# Changing a minibinder against YloU

The target was the putative alkaline shock family protein YloU from Lachnospiraceae.

Target sequence: MEKELDRSTYVLQEDESTGAVKIADDVVAMIAGIASTEVEGVASMAGNATNELMSMVGVKNMKKGVKVDVLDKVVEVDLALIMEYGYNIPVTSRKVQEKVKNAIENMTGLEVSSVNIRIAGVNMQKDR

Starting minibinder: SKEERRLQTISNLKIMRKMFKILLASAKKELKESGGKHAEELKEIIKNAEDGIEEIEDALDNDLVTEKYNSGPIFRNLAKNVIKFLDLVN

Structure prediction before any mutation:
């Protein structure tokens, strides 16, 4: 498959404007947050206020718990996760790292140098 | 492998669908609550998000995703409209 992510210029156009970089970071952060929660064993993202713009419209923001730093087309991602009870945390964390890295690289064309995970808690409540 | 690429594309489309749905809900809420501010731009974002969701659902529901499926245009639509929305609400 030919990657048409040359449009990744939306993400990589750091035309001296910090606004352009911020907007690119927000898209990457949304990808990371959603990809993380799709891994079985991840209950939710921990509460961080880094993506408040999307939450200002009254909808929980999938960028919560995600910090992204983009420099020279290289991405570093920090994730704060709440895990479901009963899942192997190291195994699940490795699955999150792989899923997030693959999603970002495939959609944006950026290189992900690291996905750093902090386990902020475990969901001890039985649900669903 | 070709199957791995196909599955990754399916995963990406599902992620993009969720992003479009968040964008759509956010733009609709803003249109309702803004008293007409940016109404034409918000309506365009809503339409583009709806088009993106429809295209993704068509691809997923009808098994159109092959290893050569090009999701780039869908991603461009998504990224453009997320950026536009964030610019409007700042």
């Amino acid at each position: 498959m030919e990657k048409e992510l040359d449009r990744s210029t939306y993400v990589l156009q750091e035309d001296e404007s910090t606004g352009a970089v911020k907007i690119a970071d927000d898209v990457v952060a949304m990808i990371a947050g959603i990809a993380s929660t799709e891994v079985e064993g991840v209950a939710s993202m921990a509460g961080n206020a880094t993506n408040e713009l999307m939450s200002m419209v009254g909808v929980k923001n999938m960028k919560k718990g995600v910090k992204v730093d983009v420099l020279d087309k290289v991405v570093e991602v920090d994730l704060a996760l709440i895990m479901e009870y009963g899942y192997n945390i190291p195994v699940t964390s490795r699955k999150v790292q792989e899923k997030v890295k693959n999603a970002i690289e495939n959609m944006t064309g950026l290189e992900v140098s690291s996905v750093n995970i902090r386990i902020a808690g475990v969901n001890m409540q039985k649900d669903r | 492998s070709k199957e791995e690429r196909r599955l990754q594309t399916i995963s990406n489309l599902k992620i993009m669908r969720k992003m479009f749905k968040i964008l759509l809900a956010s733009a609709k809420k803003e249109l309702k609550e803004s008293g007409g501010k940016h109404a034409e731009e918000l309506k365009e974002i809503i339409k583009n998000a709806e088009d993106g969701i429809e295209e993704i659902e068509d691809a997923l529901d009808n098994d159109l995703v092959t290893e050569k499926y090009n999701s780039g245009p869908i991603f461009r639509n998504l990224a453009k409209n997320v950026i536009k929305f964030l610019d409007l609400v700042n």

All structures and binding effects described here were computed, not measured.

## 1. Q8R

Q8R, in the binder's first helix, gave a predicted loss. The glutamine had rested against target N106, whereas the arginine lay against N102, and the binder shifted on the target. A longer, charged side chain may have fitted this patch of neutral amides less well. The starting design remained the parent.

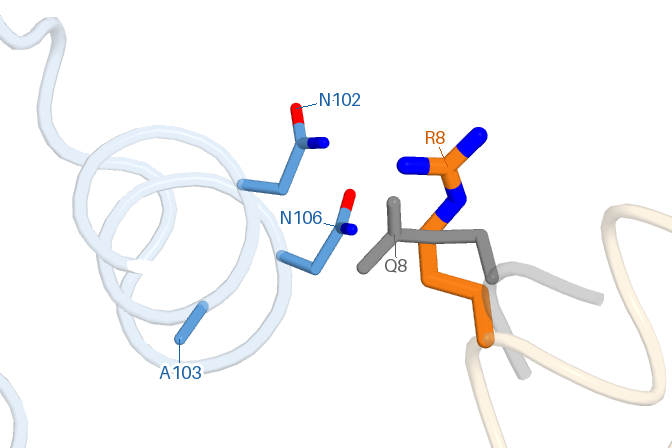
Q8R near target N102, A103 and N106, with the old side chain in gray, the new one in orange and target residues in blue. In every panel, a dashed line is a polar contact in that particular model; a bond that most other predictions lack is treated as absent in the text.

## 2. Q8Y+E67K+F75M

The Q8Y+E67K+F75M mutant was a poorer predicted binder and was dropped. In binder helix 3, F75 had spanned target V27, I31, M107 and T108, of which methionine kept only M107. Binder Y8 hydrogen-bonded to target N102 in place of the N106 contact, loop position 67 stayed out of the interface, and the pose moved. The thinner hydrophobic packing was a possible cause, but the three changes could not be separated.

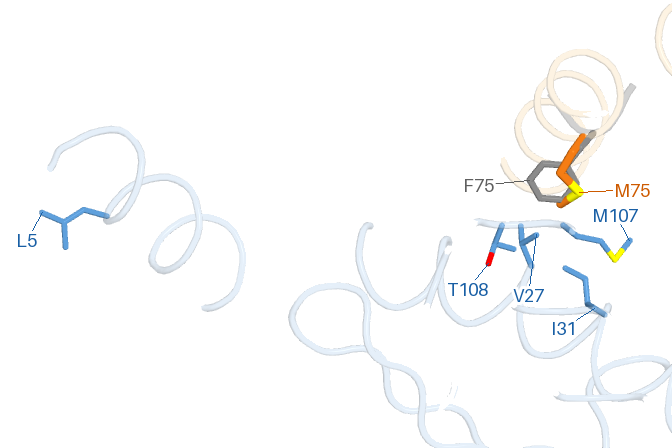
F75M with target L5, V27, I31, M107 and T108.

## 3. Y69I+P73L+I83L

Y69I+P73L+I83L was predicted to be neutral, so the parent stood. Binder positions 69, in a loop, and 73, in helix 3, had no lasting contact with the target before or after. Further along that helix, I83 had leaned on target I23, while leucine only grazed T9 and A24. The I23 contact seemed dispensable in this combination.

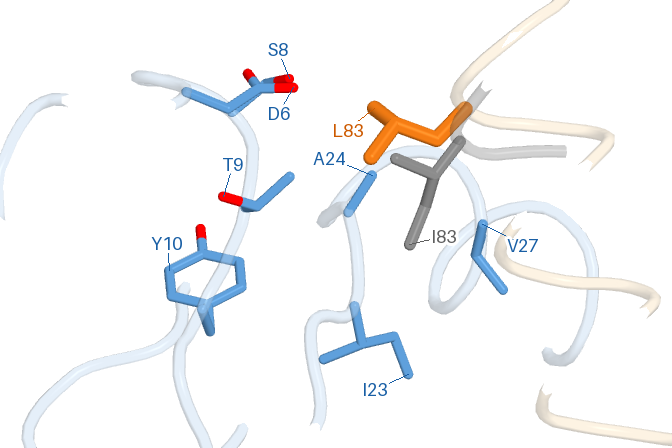
I83L among target D6, S8, T9, Y10, I23, A24 and V27.

## 4. G72Q

With G72Q, computed binding stayed about level, and the change was not kept. The glycine in binder helix 3 had made no regular contact, and glutamine reached the backbone of target M107 with a hydrogen bond. Meanwhile binder V82 came off target V27, so the polar gain may have been offset by lost packing.

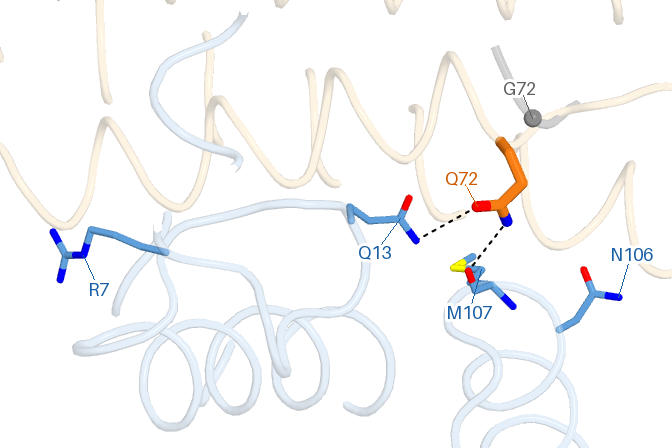
G72Q beside target R7, Q13, N106 and M107.

## 5. S26P+E30R+N70H

S26P+E30R+N70H brought no real predicted gain or loss, and the parent was retained. In binder helix 1, S26 had brushed target V57 and V59; proline gave up that touch, while R30 just reached target S55. Loop position 70 remained unengaged. Elsewhere, binder N12 picked up a hydrogen bond to target N106, with no evident net benefit.

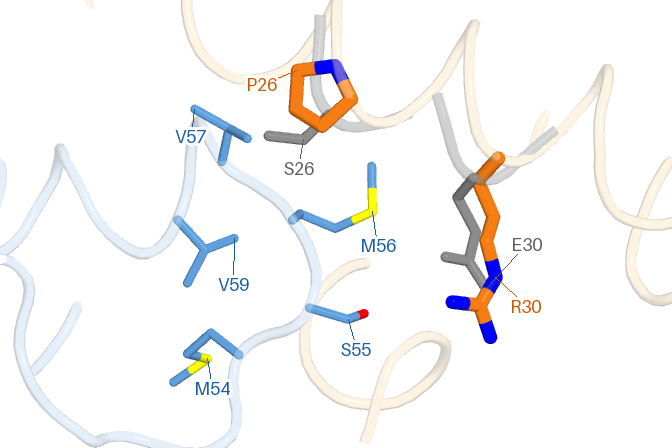
S26P and E30R alongside target M54, S55, M56, V57 and V59.

## 6. Q8F+N12Y+I15Y

The modelled interface deteriorated sharply with Q8F+N12Y+I15Y, and the mutant was discarded. In the parent's helix 1, Q8 had met target N106, N12 had met M107, and I15 had nestled among I34, A35 and M107. The mutant could not be placed reliably, so its contacts were unknown. Three aromatic rings were plausibly too bulky for this closely packed face.

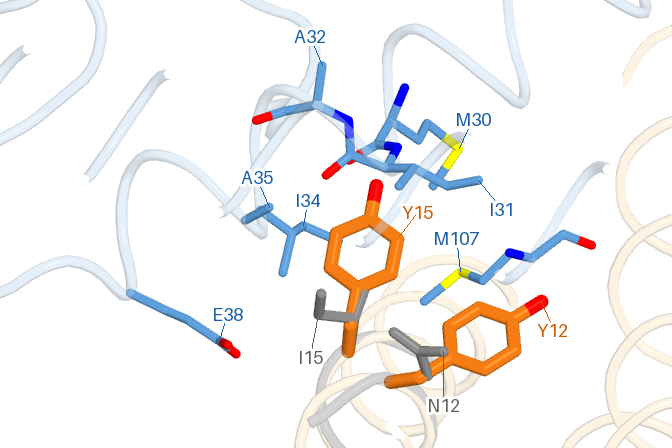
I15Y and N12Y overlaid on the parent's pose, near target I31, I34, A35, E38 and M107.

## 7. N70D

N70D made little difference to computed binding and was left behind. Neither asparagine nor aspartate at this binder loop position held a contact with the target, which probably explained why the added charge was tolerated.

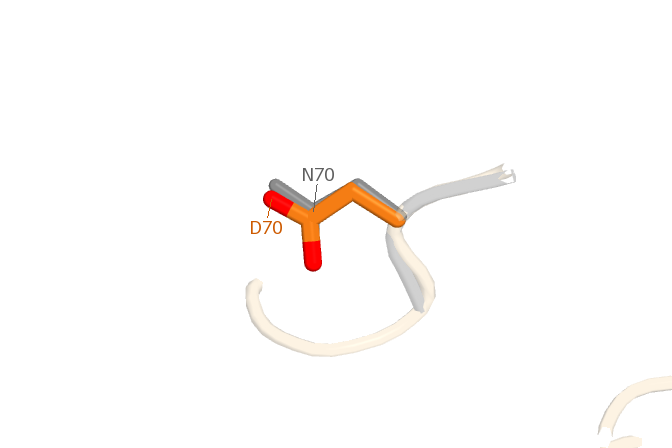
N70D, with the parent superimposed on the mutant's pose and no target residue near enough to draw.

## 8. P73I

For P73I, the prediction was essentially unchanged, as was the parent. Replacing a proline can alter a helix's backbone, but this site in binder helix 3 engaged the target with neither residue. The extra hydrophobic surface apparently found no partner.

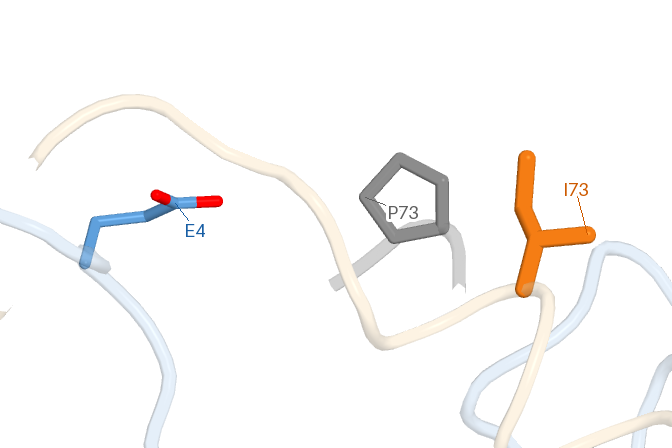
P73I with target E4.

## 9. I15Y+M16L+M19R

I15Y+M16L+M19R produced a large predicted loss and was set aside. These helix 1 residues had covered a hydrophobic target patch: binder I15 on I34, A35 and M107, binder M16 on M107, and binder M19 on M30, I31 and I34. No dependable pose emerged for the mutant. Burying arginine's charge there would likely be costly, and tyrosine at 15, shared with mutant 6, may have been too large, though neither was tested alone.

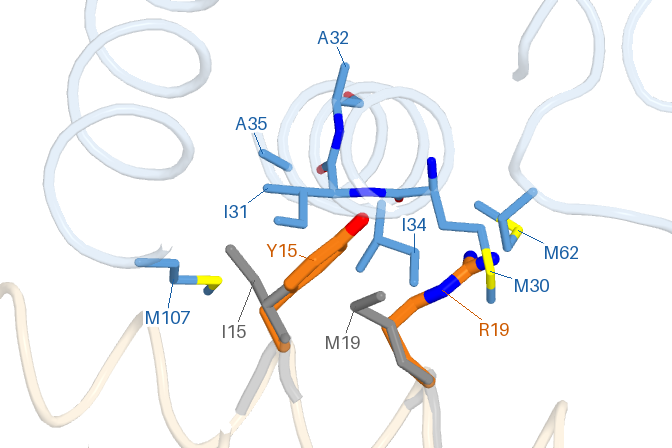
I15Y and M19R overlaid on the parent's pose, near target M30, I31, I34, A35, M62 and M107.

## 10. S26D+N48D+R76E

S26D+N48D+R76E was a better predicted binder and became the parent. Where binder S26 had only skimmed target V57 and V59, aspartate settled against G58 and V59 and hydrogen-bonded to the V59 backbone. The pose shifted, and binder L23 also reached V59. Positions 48 in helix 2 and 76 in helix 3 showed no persistent target contact in this comparison.

Target G58 lay in a loop and V59 in a helix, and a carboxylate suits the exposed backbone amides at such a junction. That made S26D the likeliest contributor, although its companions may have helped.

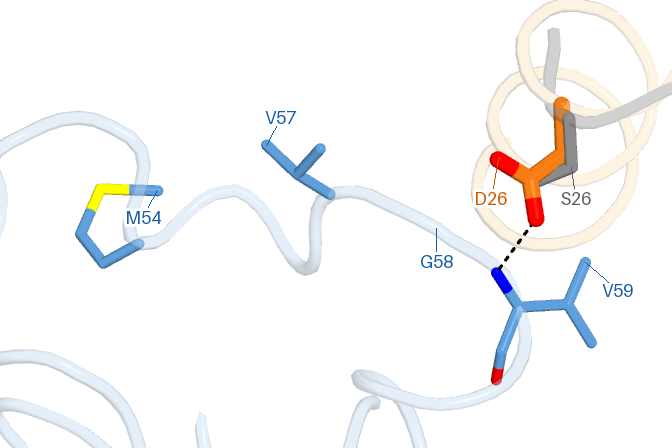
S26D beside target M54, V57, G58 and V59.

## 11. K18R+D26I+F75V

Computed binding went down steeply with K18R+D26I+F75V, which was not carried forward. Binder R18 still lay on target I34, but a hydrogen bond to T37 replaced lysine's salt bridge with E38. Binder I26 let go of target G58 and V59, and V75 kept M107 while trading V27, I31 and T108 for T9 and Y10. In the altered pose, binder I22, L23 and I83 lost target G58, V59 and V27, respectively. With several anchors disturbed at once, no single change could be blamed.

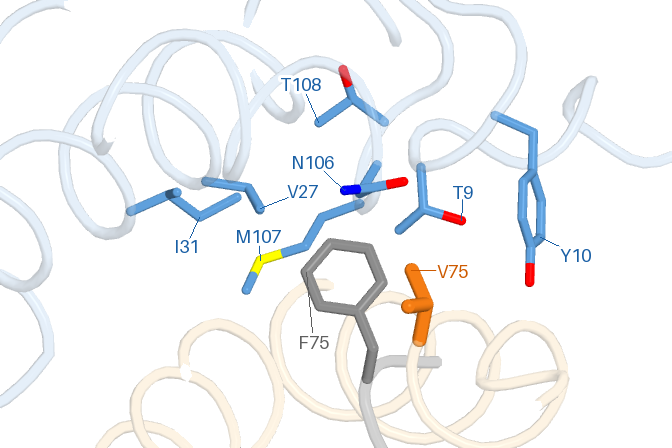
F75V among target T9, Y10, V27, I31, N106, M107 and T108.

## 12. L86W

L86W was predicted to be strongly deleterious, and leucine stayed. Near the end of binder helix 3, it had contacted target D26, V59 and K60, bridging two stretches of the target chain. Tryptophan retained only K60, and binder L23 lost V59 as well. The indole was probably too big for the space that leucine filled.

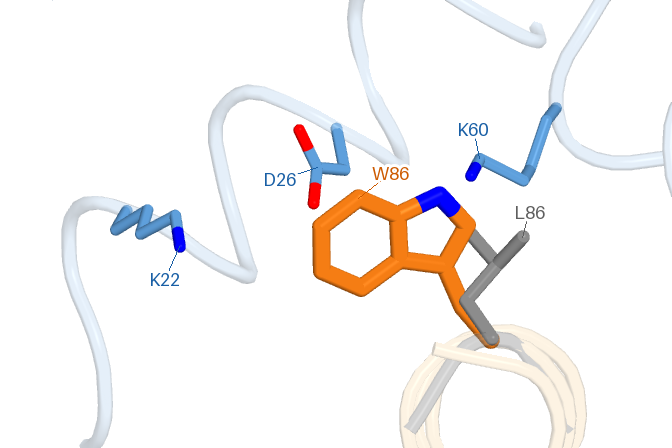
L86W near target K22, D26 and K60, with the parent superimposed on the mutant's pose.

## 13. I15L

I15L made a much poorer predicted binder and was rejected. Leucine in binder helix 1 kept target I34 and M107 but missed A35, and binder Q8 no longer packed against target N102. These were modest differences for so large an effect. Since the two side chains are isomers, shape was the likely issue, with branching at the beta carbon perhaps fitting best against the target helix.

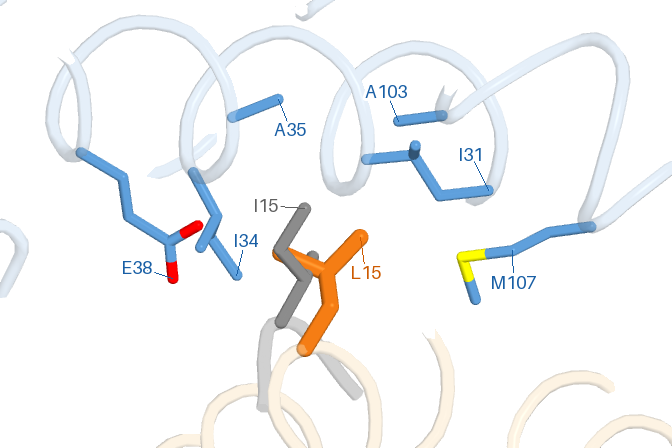
I15L among target I31, I34, A35, E38, A103 and M107.

## 14. V82L

The modelled interface improved with V82L, and this mutant became the parent. Valine in binder helix 3 had reached only target M30. Leucine touched both M30 and V59, and binder L86, a turn away, gained M30 too. One extra carbon appeared to fill a hydrophobic gap between two helical parts of the target.

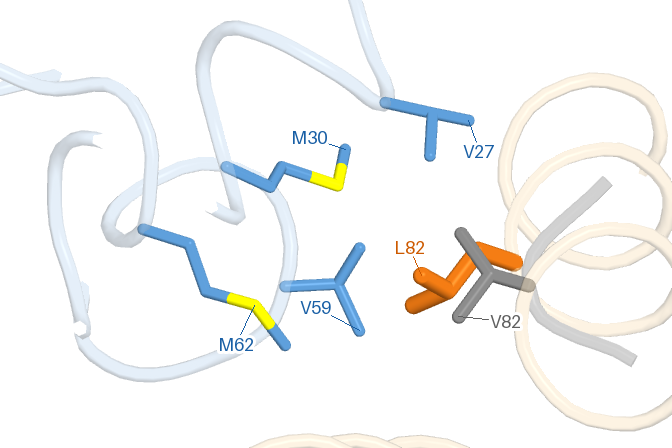
V82L with target V27, M30, V59 and M62.

## 15. Q8F+F75M+E76S

Q8F+F75M+E76S left computed binding about where it was and was not adopted. Binder F8 stayed against target N102 without glutamine's hydrogen bond, and M75 again kept only M107 of phenylalanine's partners. Binder E76 had rested on target R7 in this parent, whereas serine merely grazed V21. The contacts did not explain why these losses were tolerated, and the result cautioned against blaming F75M alone for mutant 2.

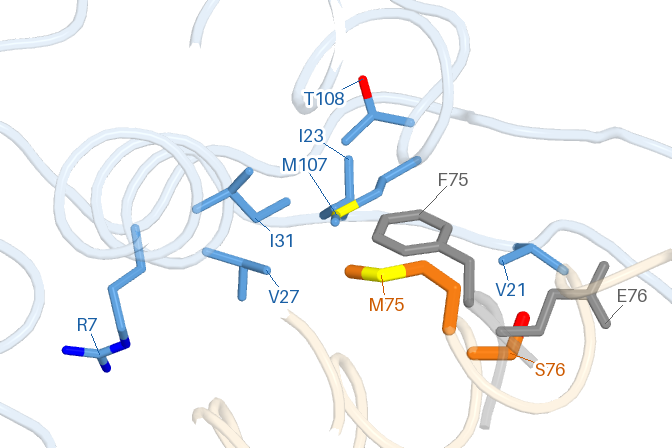
F75M and E76S near target R7, V21, V27, I31, M107 and T108.

## 16. D26L

A predicted loss followed from binder D26L, so aspartate was kept. Leucine lay against target G58 and M62 but gave up V59, including the backbone hydrogen bond. As the binder moved, its M19, I22 and L23 lost target M62, G58 and V59, respectively, while I22 gained M30 and L82 gained V27. The new packing apparently did not compensate, which supported the idea that aspartate held this part of helix 1 in register.

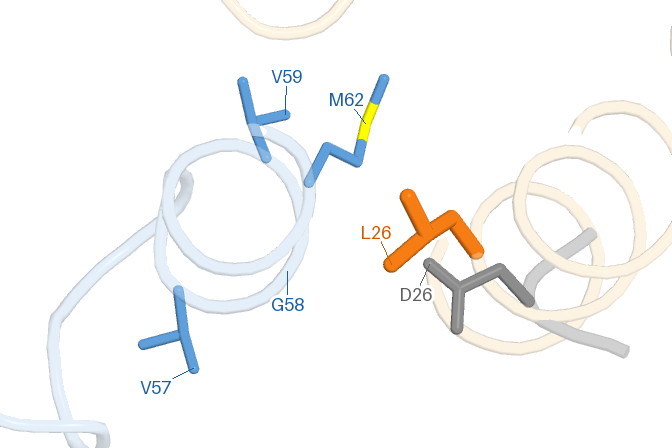
D26L beside target V57, G58, V59 and M62.

## 17. I15T

I15T was predicted to be roughly neutral and did not displace the parent. Like leucine, threonine kept target I34 and M107 and lost A35, but it also leaned on target E38 and hydrogen-bonded to it. Losing A35 was therefore not always costly. Threonine's beta branch, its new polar contact, or both may have set it apart from leucine.

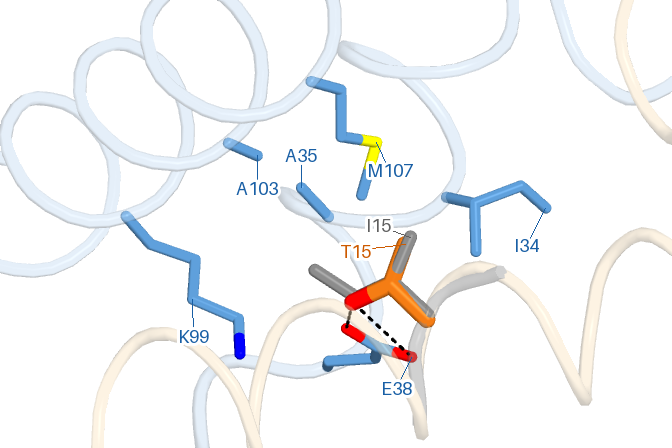
I15T among target I34, A35, E38, K99, A103 and M107.

## 18. E76L

With E76L, the modelled interface neither improved nor deteriorated appreciably, and the parent stood. The glutamate in binder helix 3 had lain against target R7, whereas leucine found no stable partner. That contact seemed to contribute little, in keeping with mutant 15.

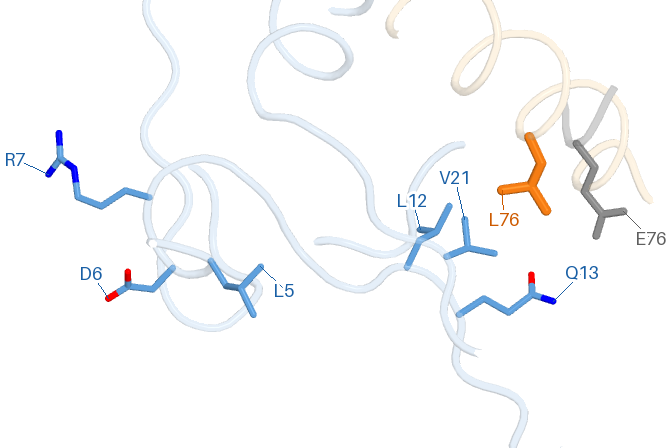
E76L near target L5, D6, R7, L12, Q13 and V21.

## The resulting design and what the predictions favored

The best design carried S26D+N48D+R76E+V82L. It was a far better predicted binder than the start, with a confidently modelled interface.

Final sequence: SKEERRLQTISNLKIMRKMFKILLADAKKELKESGGKHAEELKEIIKDAEDGIEEIEDALDNDLVTEKYNSGPIFENLAKNLIKFLDLVN

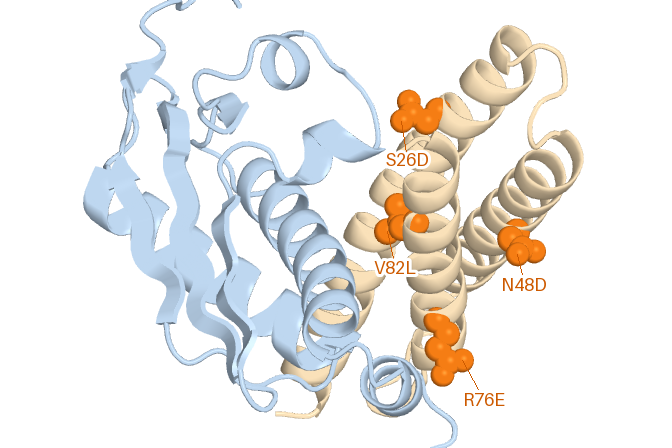
The final complex, with the target in pale blue, the binder in pale orange and side chains that differ from the start as orange spheres.

The predictions favored a hydrophobic face built from binder helices 1 and 3. I15, M16, M19 and F75 covered the target patch around I31, I34 and M107, while A79 and I83 lay on V27. Binder I22, L23, L82, F85 and L86 gathered around target V59, where both predicted gains added contacts.

Within that face, the models preferred leucine to valine at 82, leucine to tryptophan at 86, and a beta-branched isoleucine or threonine at 15. Phenylalanine at 75 packed most broadly, although methionine was tolerated in one combination. At binder position 26 they favored aspartate, able to hydrogen-bond to the V59 backbone. Binder Q8, S11, K18 and N90 supplied further polar links to target N102, K99, E38 and K60, respectively, though their individual worth was mostly untested.

The predictions argued against arginine at 8, leucine at 15, large aliphatic residues at 26, and combinations that crowded aromatic rings or a charge onto the contact face of helix 1. Single changes at positions 70 and 73, outside the interface, offered no predicted benefit.